# Minibinder mutations against a CBS domain-containing protein

The target was a CBS domain-containing protein from Gammaproteobacteria.

Target sequence: MTLNDVLRNKPDGVITVPASTDLLEAIHTMCDRKVGALLVKSEDDKLLGIATERDILRYCSANKGQLQGAVVNDAMTRKLVVATPSTSVDEAMTLMTQHHFRHLPVLEDEVPIGMISIGDLVKAQLTDITVEATYLREYINYC

Starting binder sequence: PSPEAEEFFEIYMSGFTDDELDEALKARWRELNGGLDDPEKIEEFVERMWFEILEVAAQRLAELQ

Structure prediction before any mutation:
Amino acid sequence: MTLNDVLRNKPDGVITVPASTDLLEAIHTMCDRKVGALLVKSEDDKLLGIATERDILRYCSANKGQLQGAVVNDAMTRKLVVATPSTSVDEAMTLMTQHHFRHLPVLEDEVPIGMISIGDLVKAQLTDITVEATYLREYINYC
Amino acid sequence: PSPEAEEFFEIYMSGFTDDELDEALKARWRELNGGLDDPEKIEEFVERMWFEILEVAAQRLAELQ
Repeated sequence: MTLNDVLRNKPDGVITVPASTDLLEAIHTMCDRKVGALLVKSEDDKLLGIATERDILRYCSANKGQLQGAVVNDAMTRKLVVATPSTSVDEAMTLMTQHHFRHLPVLEDEVPIGMISIGDLVKAQLTDITVEATYLREYINYC
Repeated sequence: PSPEAEEFFEIYMSGFTDDELDEALKARWRELNGGLDDPEKIEEFVERMWFEILEVAAQRLAELQ
């Protein structure tokens, strides 16, 4: 199973914002769209970073709760680990565990086409194993 | 993984969305902490629980093998 397979079963696309986006507006977008992270793109559609709830909380704590005038660029994480549509679920799990992050952007030709959460991998991992076990059992029994 | 992670793994696999599970986790922390609202500690708990839920999934996978 690849991340392309996981993304095909997700109802929503990736949510992106410019780095100049007002941080308070980004928070509202996260709440309205019910997402824990936003991808940050440049004007030429290149991925600049990710803004997570943790990034915003960290920024807020460091600035004594002052968010007026702040933009996504001030709070986002720039050092990203990313994946491709051909990355396997097992590889993605390893990346997220090793680097301790909850969201993994998926890029095709340097353009973000989606984002994978820990929850997506939990569901994909068990669904894939159930299907494989069923096919192997049937194959052995009728061969 | 903790007994709470196994509980929330079962809740998640019963059909909760990521957002619904996040809210359930936040509510659990507040319940355990006397109704306090500490956003940083809540987020630490939620993050830890998601990684523990991933560990539960890996353990269930290992048991099937």

All structures and effects described here are computed predictions, plausible but not verified by measurement.

1. The predicted effect of F9Q, P39V and F51L on binding was strongly unfavorable. In the starting design, binder F9 packed against target V122 and L126, P39 grazed target L57, and F51 sat among target M96, T97, H100, F101, R102 and I118. The candidate could not be placed reliably, perhaps because two aromatic contacts were removed at once. The starting design remained the template, meaning the best design so far and the basis for the next candidate.

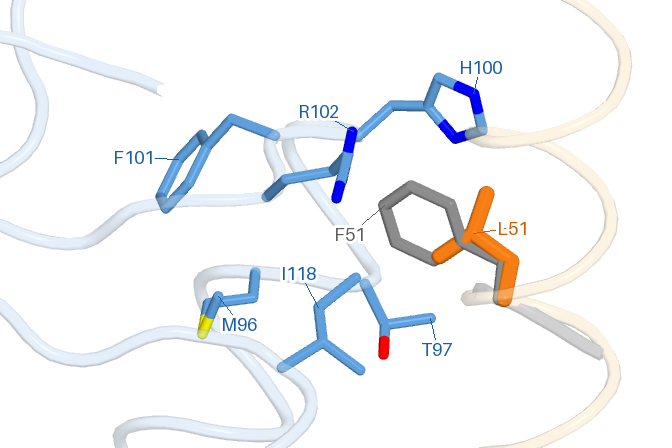
F51L laid onto the earlier design's pose, with the old side chain gray, the new one orange, and target M96, T97, H100, F101, R102 and I118 blue. Each close-up shows one of several predicted models, with close polar atoms joined by dashes; the description keeps to bonds found in a majority of the models.

2. Here Y12T, D18Q and A58L were examined, and predicted binding was diminished. Binder Y12 had lain against target G119, V122 and K123, hydrogen bonding to the G119 backbone. Binder D18 had hydrogen bonded to target S117, while A58 had only brushed target Q125. No dependable pose emerged, though threonine probably could not cover the surface that the ring had. The template was kept.

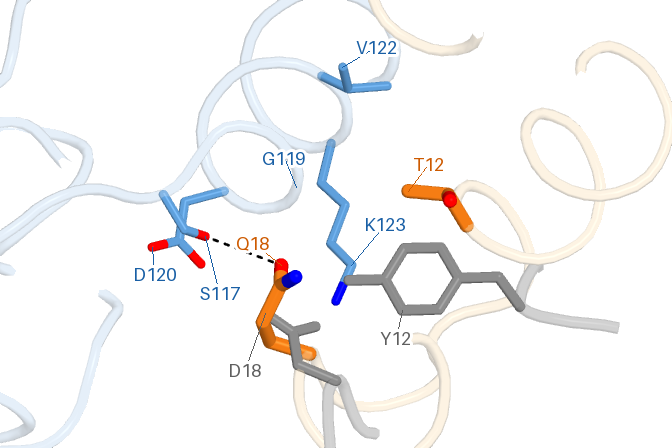
Y12T and D18Q beside target S117, G119, D120, V122 and K123.

3. For this binder, E47D helped predicted binding. The glutamate, in helix 3, had rested against target R54 and R102 but formed a salt bridge only with R54. Aspartate paired with both arginines, suggesting that the shorter side chain placed the same charge more suitably. E47D was carried forward.

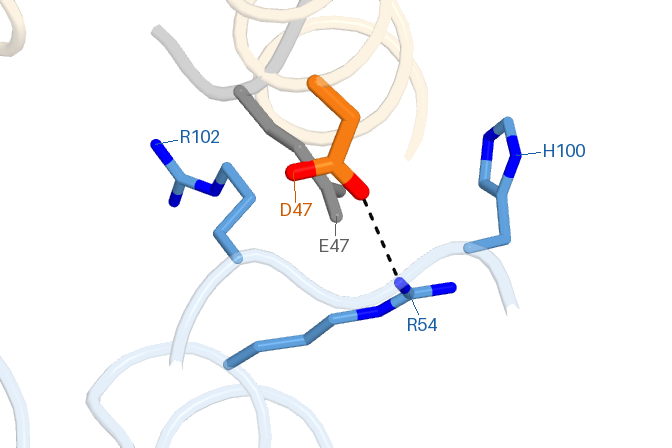
E47D with target R54, H100 and R102.

4. Y12F, E40W and E44D, within the binding region, strongly favored modelled binding. Binder F12 gave up the hydrogen bond to target G119 but kept the ring's packing. W40 lay against target R54, L57 and R58, where glutamate had merely skimmed target S61, and D44 added a salt bridge to target R54. Elsewhere, binder D47 gained a hydrogen bond to target H100, and binder D22 lost its pairing with target R102. This comparison could not apportion the gain, and all three mutations entered the template.

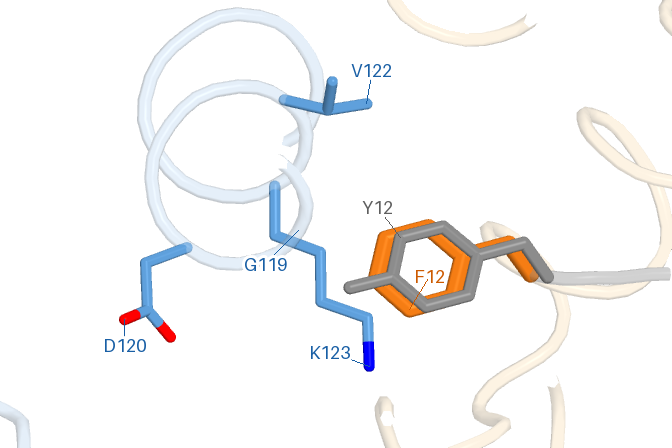
Y12F with target G119, D120, V122 and K123.

5. As a result of F16Y, D19E and F51L, much predicted affinity was lost. Binder F16, in a loop, had hydrogen bonded through its backbone to target K123, D19 had touched target K34, and F51 had nestled against target H100, F101, R102 and I118. No trustworthy pose was found. Sharing F51L with the first candidate made that mutation a suspect, without isolating it. The template stood.

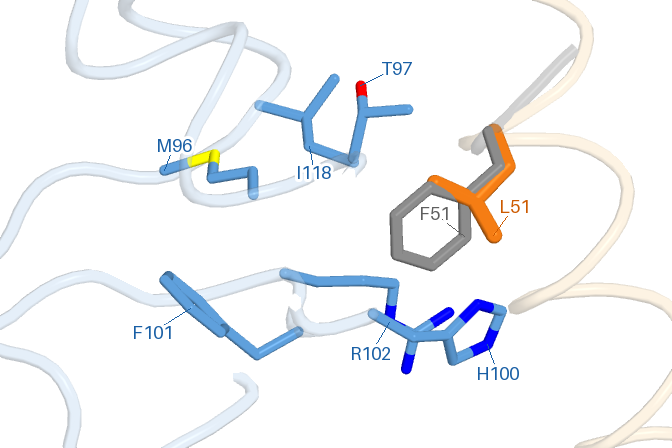
F51L laid onto the earlier design's pose, among target M96, T97, H100, F101, R102 and I118.

6. The computed effect of V46I with F51L on binding was strongly unfavorable. The binder took a different pose, with L51 against target K34, away from the site that phenylalanine had filled. Binder I46 packed against target R102, which valine had scarcely reached. The rearrangement suggested that the ring at position 51 helped fix the binder's orientation. Neither mutation was kept.

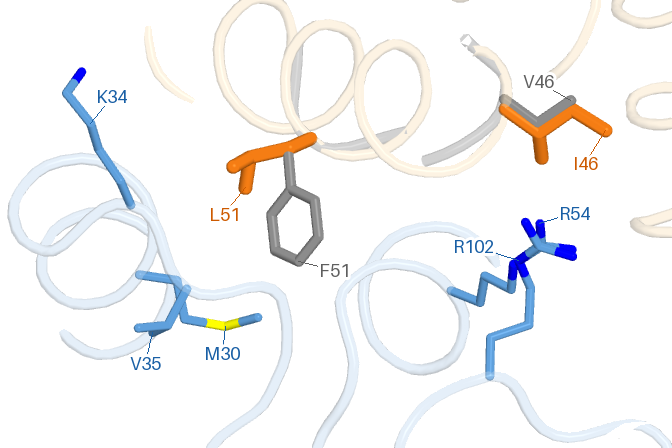
F51L and V46I, with the old binder laid onto the new pose, near target M30, K34, V35, R54 and R102.

7. Here M13A, V46E and F51Y were examined, and modelled binding was greatly diminished. Binder M13 had leaned on target K123 and L126, which alanine would be less able to reach. The other mutations put a charge near target R102 and added a hydroxyl to the closely surrounded ring of binder F51. Any of these could have contributed, and there was no reliable pose to distinguish them. The template was unchanged.

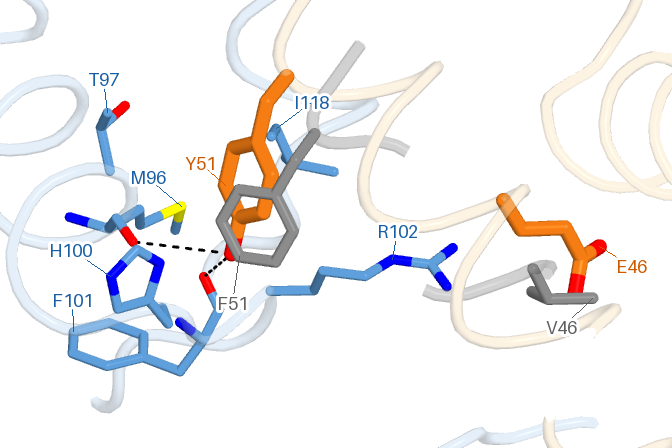
F51Y and V46E with target M96, T97, H100, F101, R102 and I118.

8. For this binder, the reversion D44E was predicted to be about binding-neutral. Position 44 lost its salt bridge to target R54, and binder W40 also lost contact with that arginine. Binder D47, whose pairing with R54 had lapsed in the template, took it up again, so the neighboring acids may have covered for one another. The template retained D44.

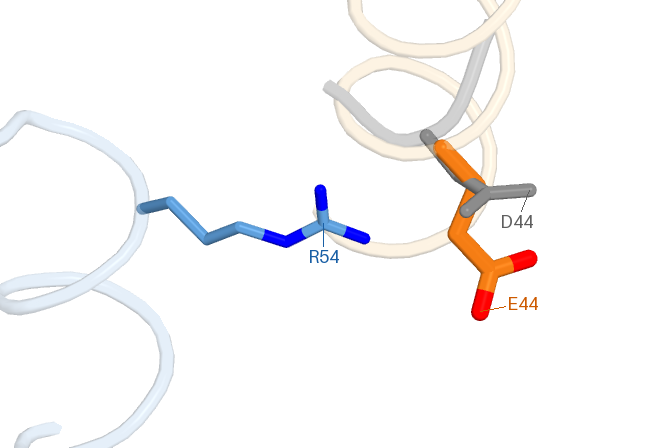
D44E beside target R54.

9. F51W, within the binding region, strongly disfavored predicted binding. Phenylalanine had fitted against target H100, F101, R102 and I118, whereas the tryptophan candidate had no dependable placement. This lone mutation showed that being aromatic was not enough at position 51, probably because the site could not accommodate the larger ring system. F51 stayed.

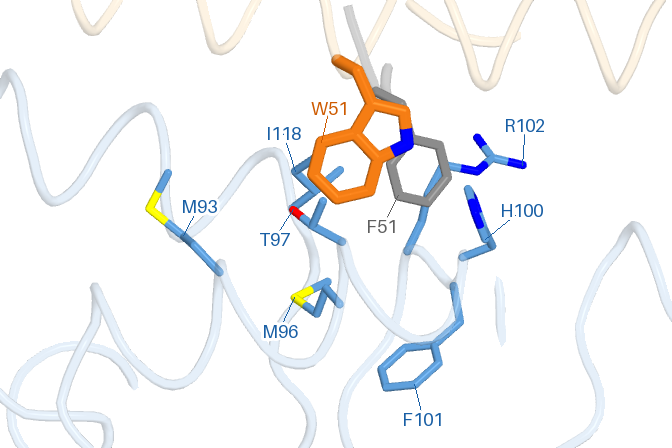
F51W among target M93, M96, T97, H100, F101, R102 and I118.

10. As a result of D19V, E43H and F51L, predicted affinity was lost. Binder V19 still touched target K34. H43 packed against target E53 and L57, removing a close approach of like charges but also the glutamate's salt bridges to target R54 and R102. L51 kept only target H100 of the ring's former partners. New salt bridges from binder D22 and D47 apparently did not compensate, and the template was retained.

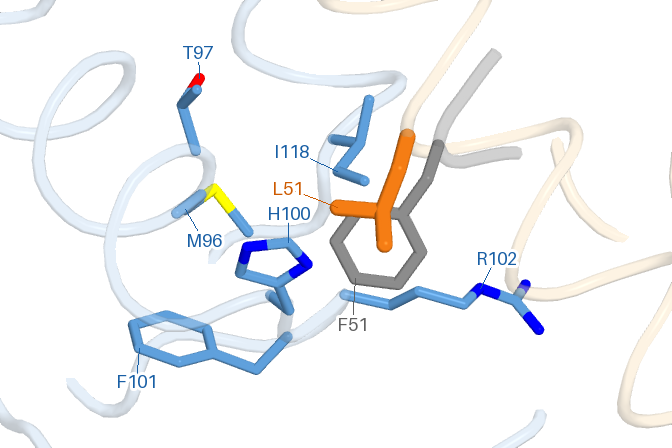
F51L with target M96, T97, H100, F101, R102 and I118.

11. The predicted effect of the reversion W40E on binding was essentially null. Tryptophan's packing against target R54, L57 and R58 gave way to a hydrogen bond with target S61, and nearby salt bridges rearranged. Since positions 40 and 44 could each be reverted at little cost, Y12F became the likeliest source of the gain in candidate 4, although it was never tested alone. The template kept W40.

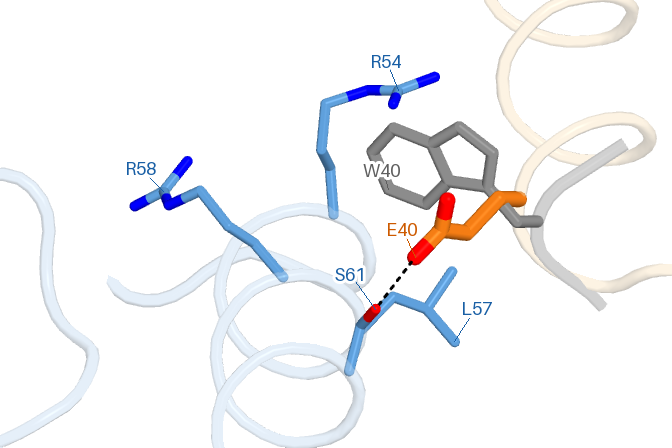
W40E with target R54, L57, R58 and S61.

12. Here D19F and L61R were examined, and computed binding was greatly enhanced. Binder F19 lay against target K34, as aspartate had. Near the end of helix 3, leucine had packed against target Q125, L126 and I129. Arginine kept the Q125 contact, hydrogen bonded to that residue's backbone and formed a salt bridge with target D128. Binder K26 and D47 also gained salt bridges, to target E53 and R54 respectively. Either mutation could have driven the improvement, and both were carried forward.

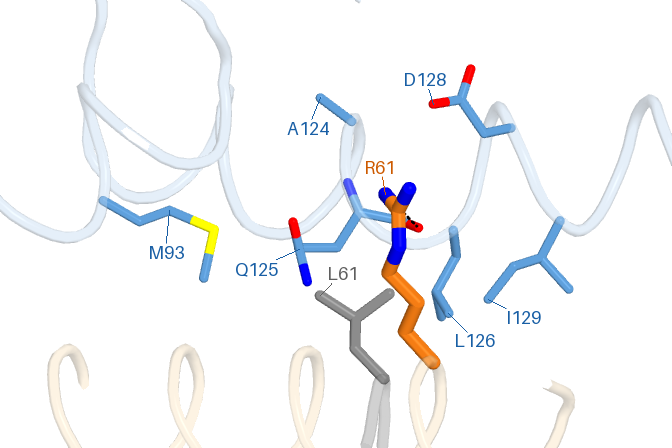
L61R with target M93, A124, Q125, L126, D128 and I129.

13. For this binder, F19P, W40V and R61L severely hindered predicted binding. No credible pose was obtained, so any explanation rested on chemistry. Proline may have disturbed helix 2 beside target K34, valine offered less surface to target L57, R58 and S61, and leucine could not reproduce arginine's polar bonds to target Q125 and D128. None was adopted.

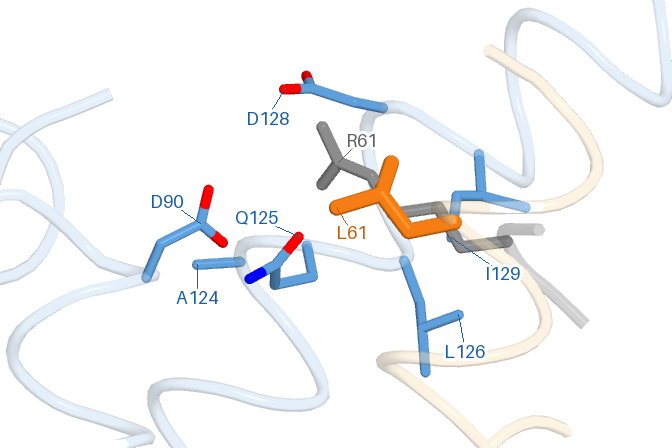
R61L with target D90, A124, Q125, L126, D128 and I129.

14. F9D, D18T and D47E, within the binding region, strongly disfavored modelled binding. The pose shifted: binder D9 lacked phenylalanine's contacts with target V122 and L126, and F12 came away from target G119, V122 and K123. Binder T18 touched target G119 instead of hydrogen bonding to S117, while E47 kept the salt bridge to target R54 but not R102. A charge facing a nonpolar patch plausibly dislodged helix 1, though the other mutations may have contributed. The template stood.

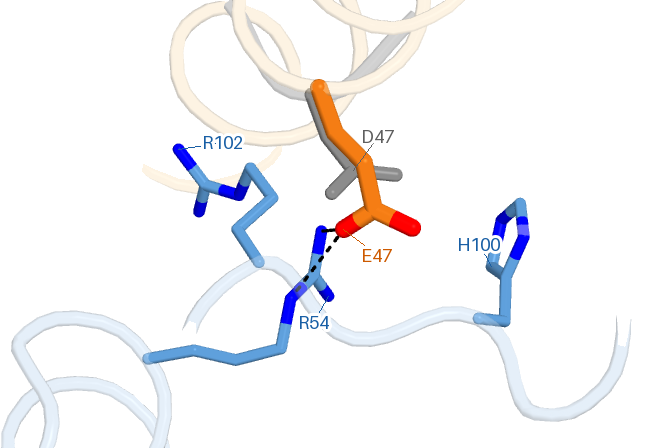
D47E with target R54, H100 and R102.

15. As a result of F19E and F51L, computed affinity was lost. Binder E19 kept contact with target K34, reached V35 and hydrogen bonded to the G36 backbone. L51, however, made only glancing contact with target M96, T97, H100 and I118, and binder E43 lost its salt bridge to target R54. An underfilled site at position 51 was again a reasonable explanation. Neither mutation was retained.

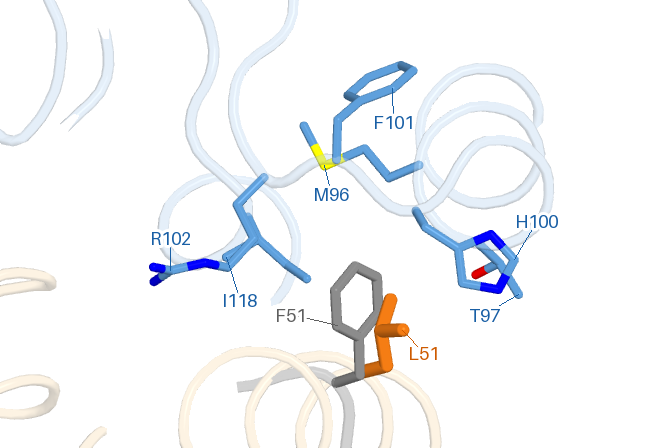
F51L among target M96, T97, H100, F101, R102 and I118.

16. The modelled effect of E43W with A57L on binding was unfavorable. Binder W43 rested on target E53, giving up the glutamate's packing and its salt bridges to target R54 and R102. Leucine at binder position 57 added target M93 to alanine's contacts with V122 and Q125. As in candidate 10, losing the acid at position 43 may have cost more than relieving its repulsion with target E53 returned. The template was kept.

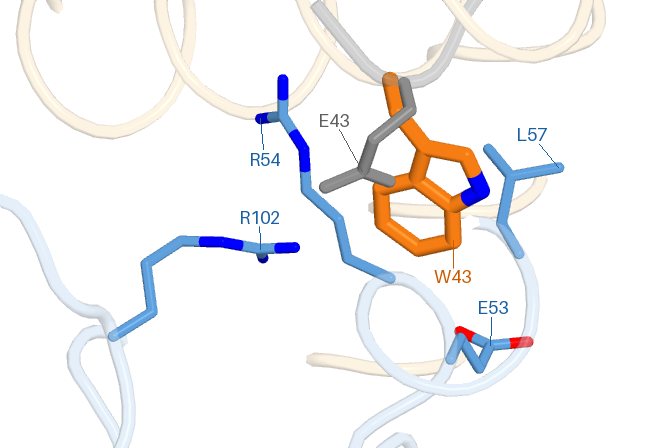
E43W with target E53, R54, L57 and R102.

17. Here R61H was examined, and predicted binding was largely unaffected. Histidine preserved both the packing against target Q125 and the hydrogen bond to its backbone, but made no salt bridge to target D128. That charge pair therefore appeared dispensable. The template retained R61.

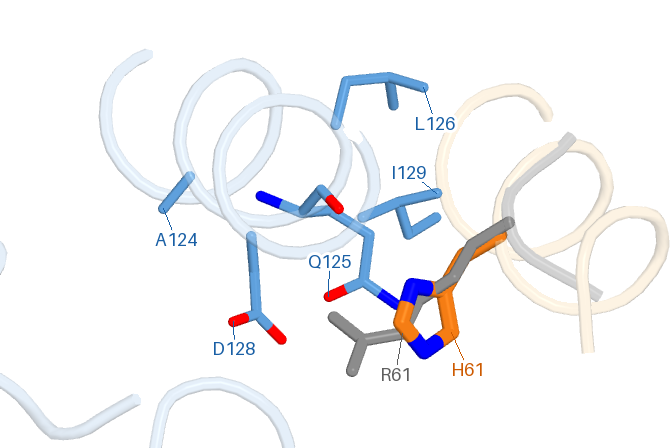
R61H with target A124, Q125, L126, D128 and I129.

18. For this binder, M13W, R61I and L64M severely hindered computed binding. Binder W13 kept target L126 but lost K123, and M64 touched target I129 as leucine had. I61 lay against target Q125, L126 and I129 without arginine's polar bonds. Binder L54 and A57 also lost contact with target L121 and V122 respectively, suggesting that helix 3 sat less snugly. No single mutation could be blamed, and none was kept.

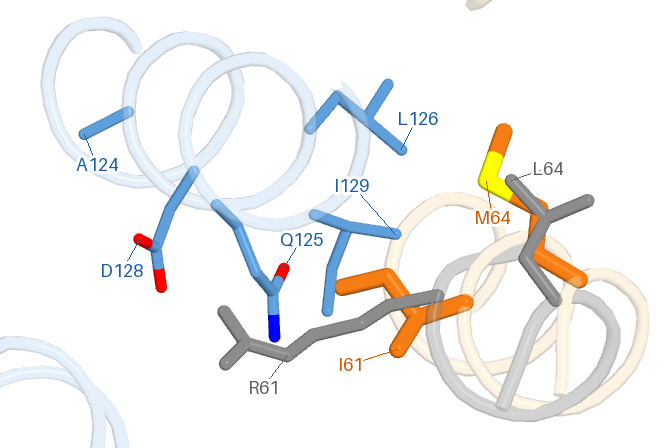
R61I and L64M with target A124, Q125, L126, D128 and I129.

The best design overall was candidate 12, which carried Y12F, D19F, E40W, E44D, E47D and L61R. It was predicted to bind far better than the starting design, with a confidently modelled interface.

Final binder sequence: PSPEAEEFFEIFMSGFTDFELDEALKARWRELNGGLDDPWKIEDFVDRMWFEILEVAAQRRAELQ

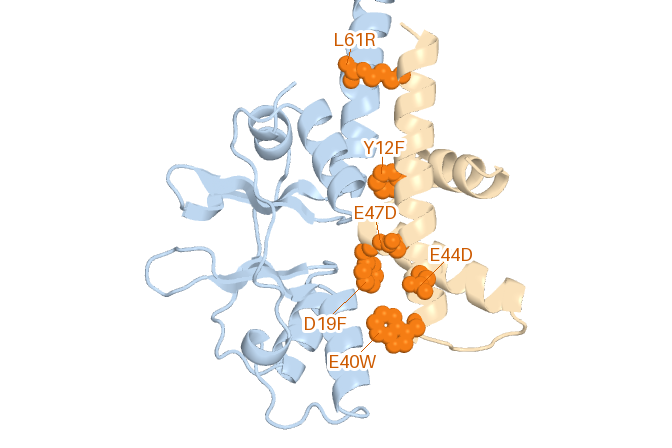
The whole final complex, with the target pale blue, the binder pale orange and the side chains that differ from the start as orange spheres.

The predictions favored a nonpolar interface core built around binder F51, seated among target M96, T97, H100, F101, R102 and I118. Tryptophan there was very damaging by itself, and every candidate with leucine or tyrosine fared worse, though always alongside other mutations. Binder W50 and L54, never varied, extended this core over target I118. On helix 1, the preferred residues were the hydrophobic F9, F12 and M13, covering target G119, V122, K123 and L126. Candidates with small or polar replacements there all lost ground.

Around the core, the predictions favored acids facing target R54 and R102: aspartate over glutamate at binder position 47 and, less certainly, glutamate over a ring at 43. Candidates that replaced binder D18, the partner of target S117, also did worse, again with other mutations present. At binder position 61, arginine or histidine hydrogen bonding to the target Q125 backbone appeared preferable to leucine or isoleucine. Binder F19 accompanied a large gain without being isolated, while positions 40 and 44 each accepted glutamate with little change in predicted binding.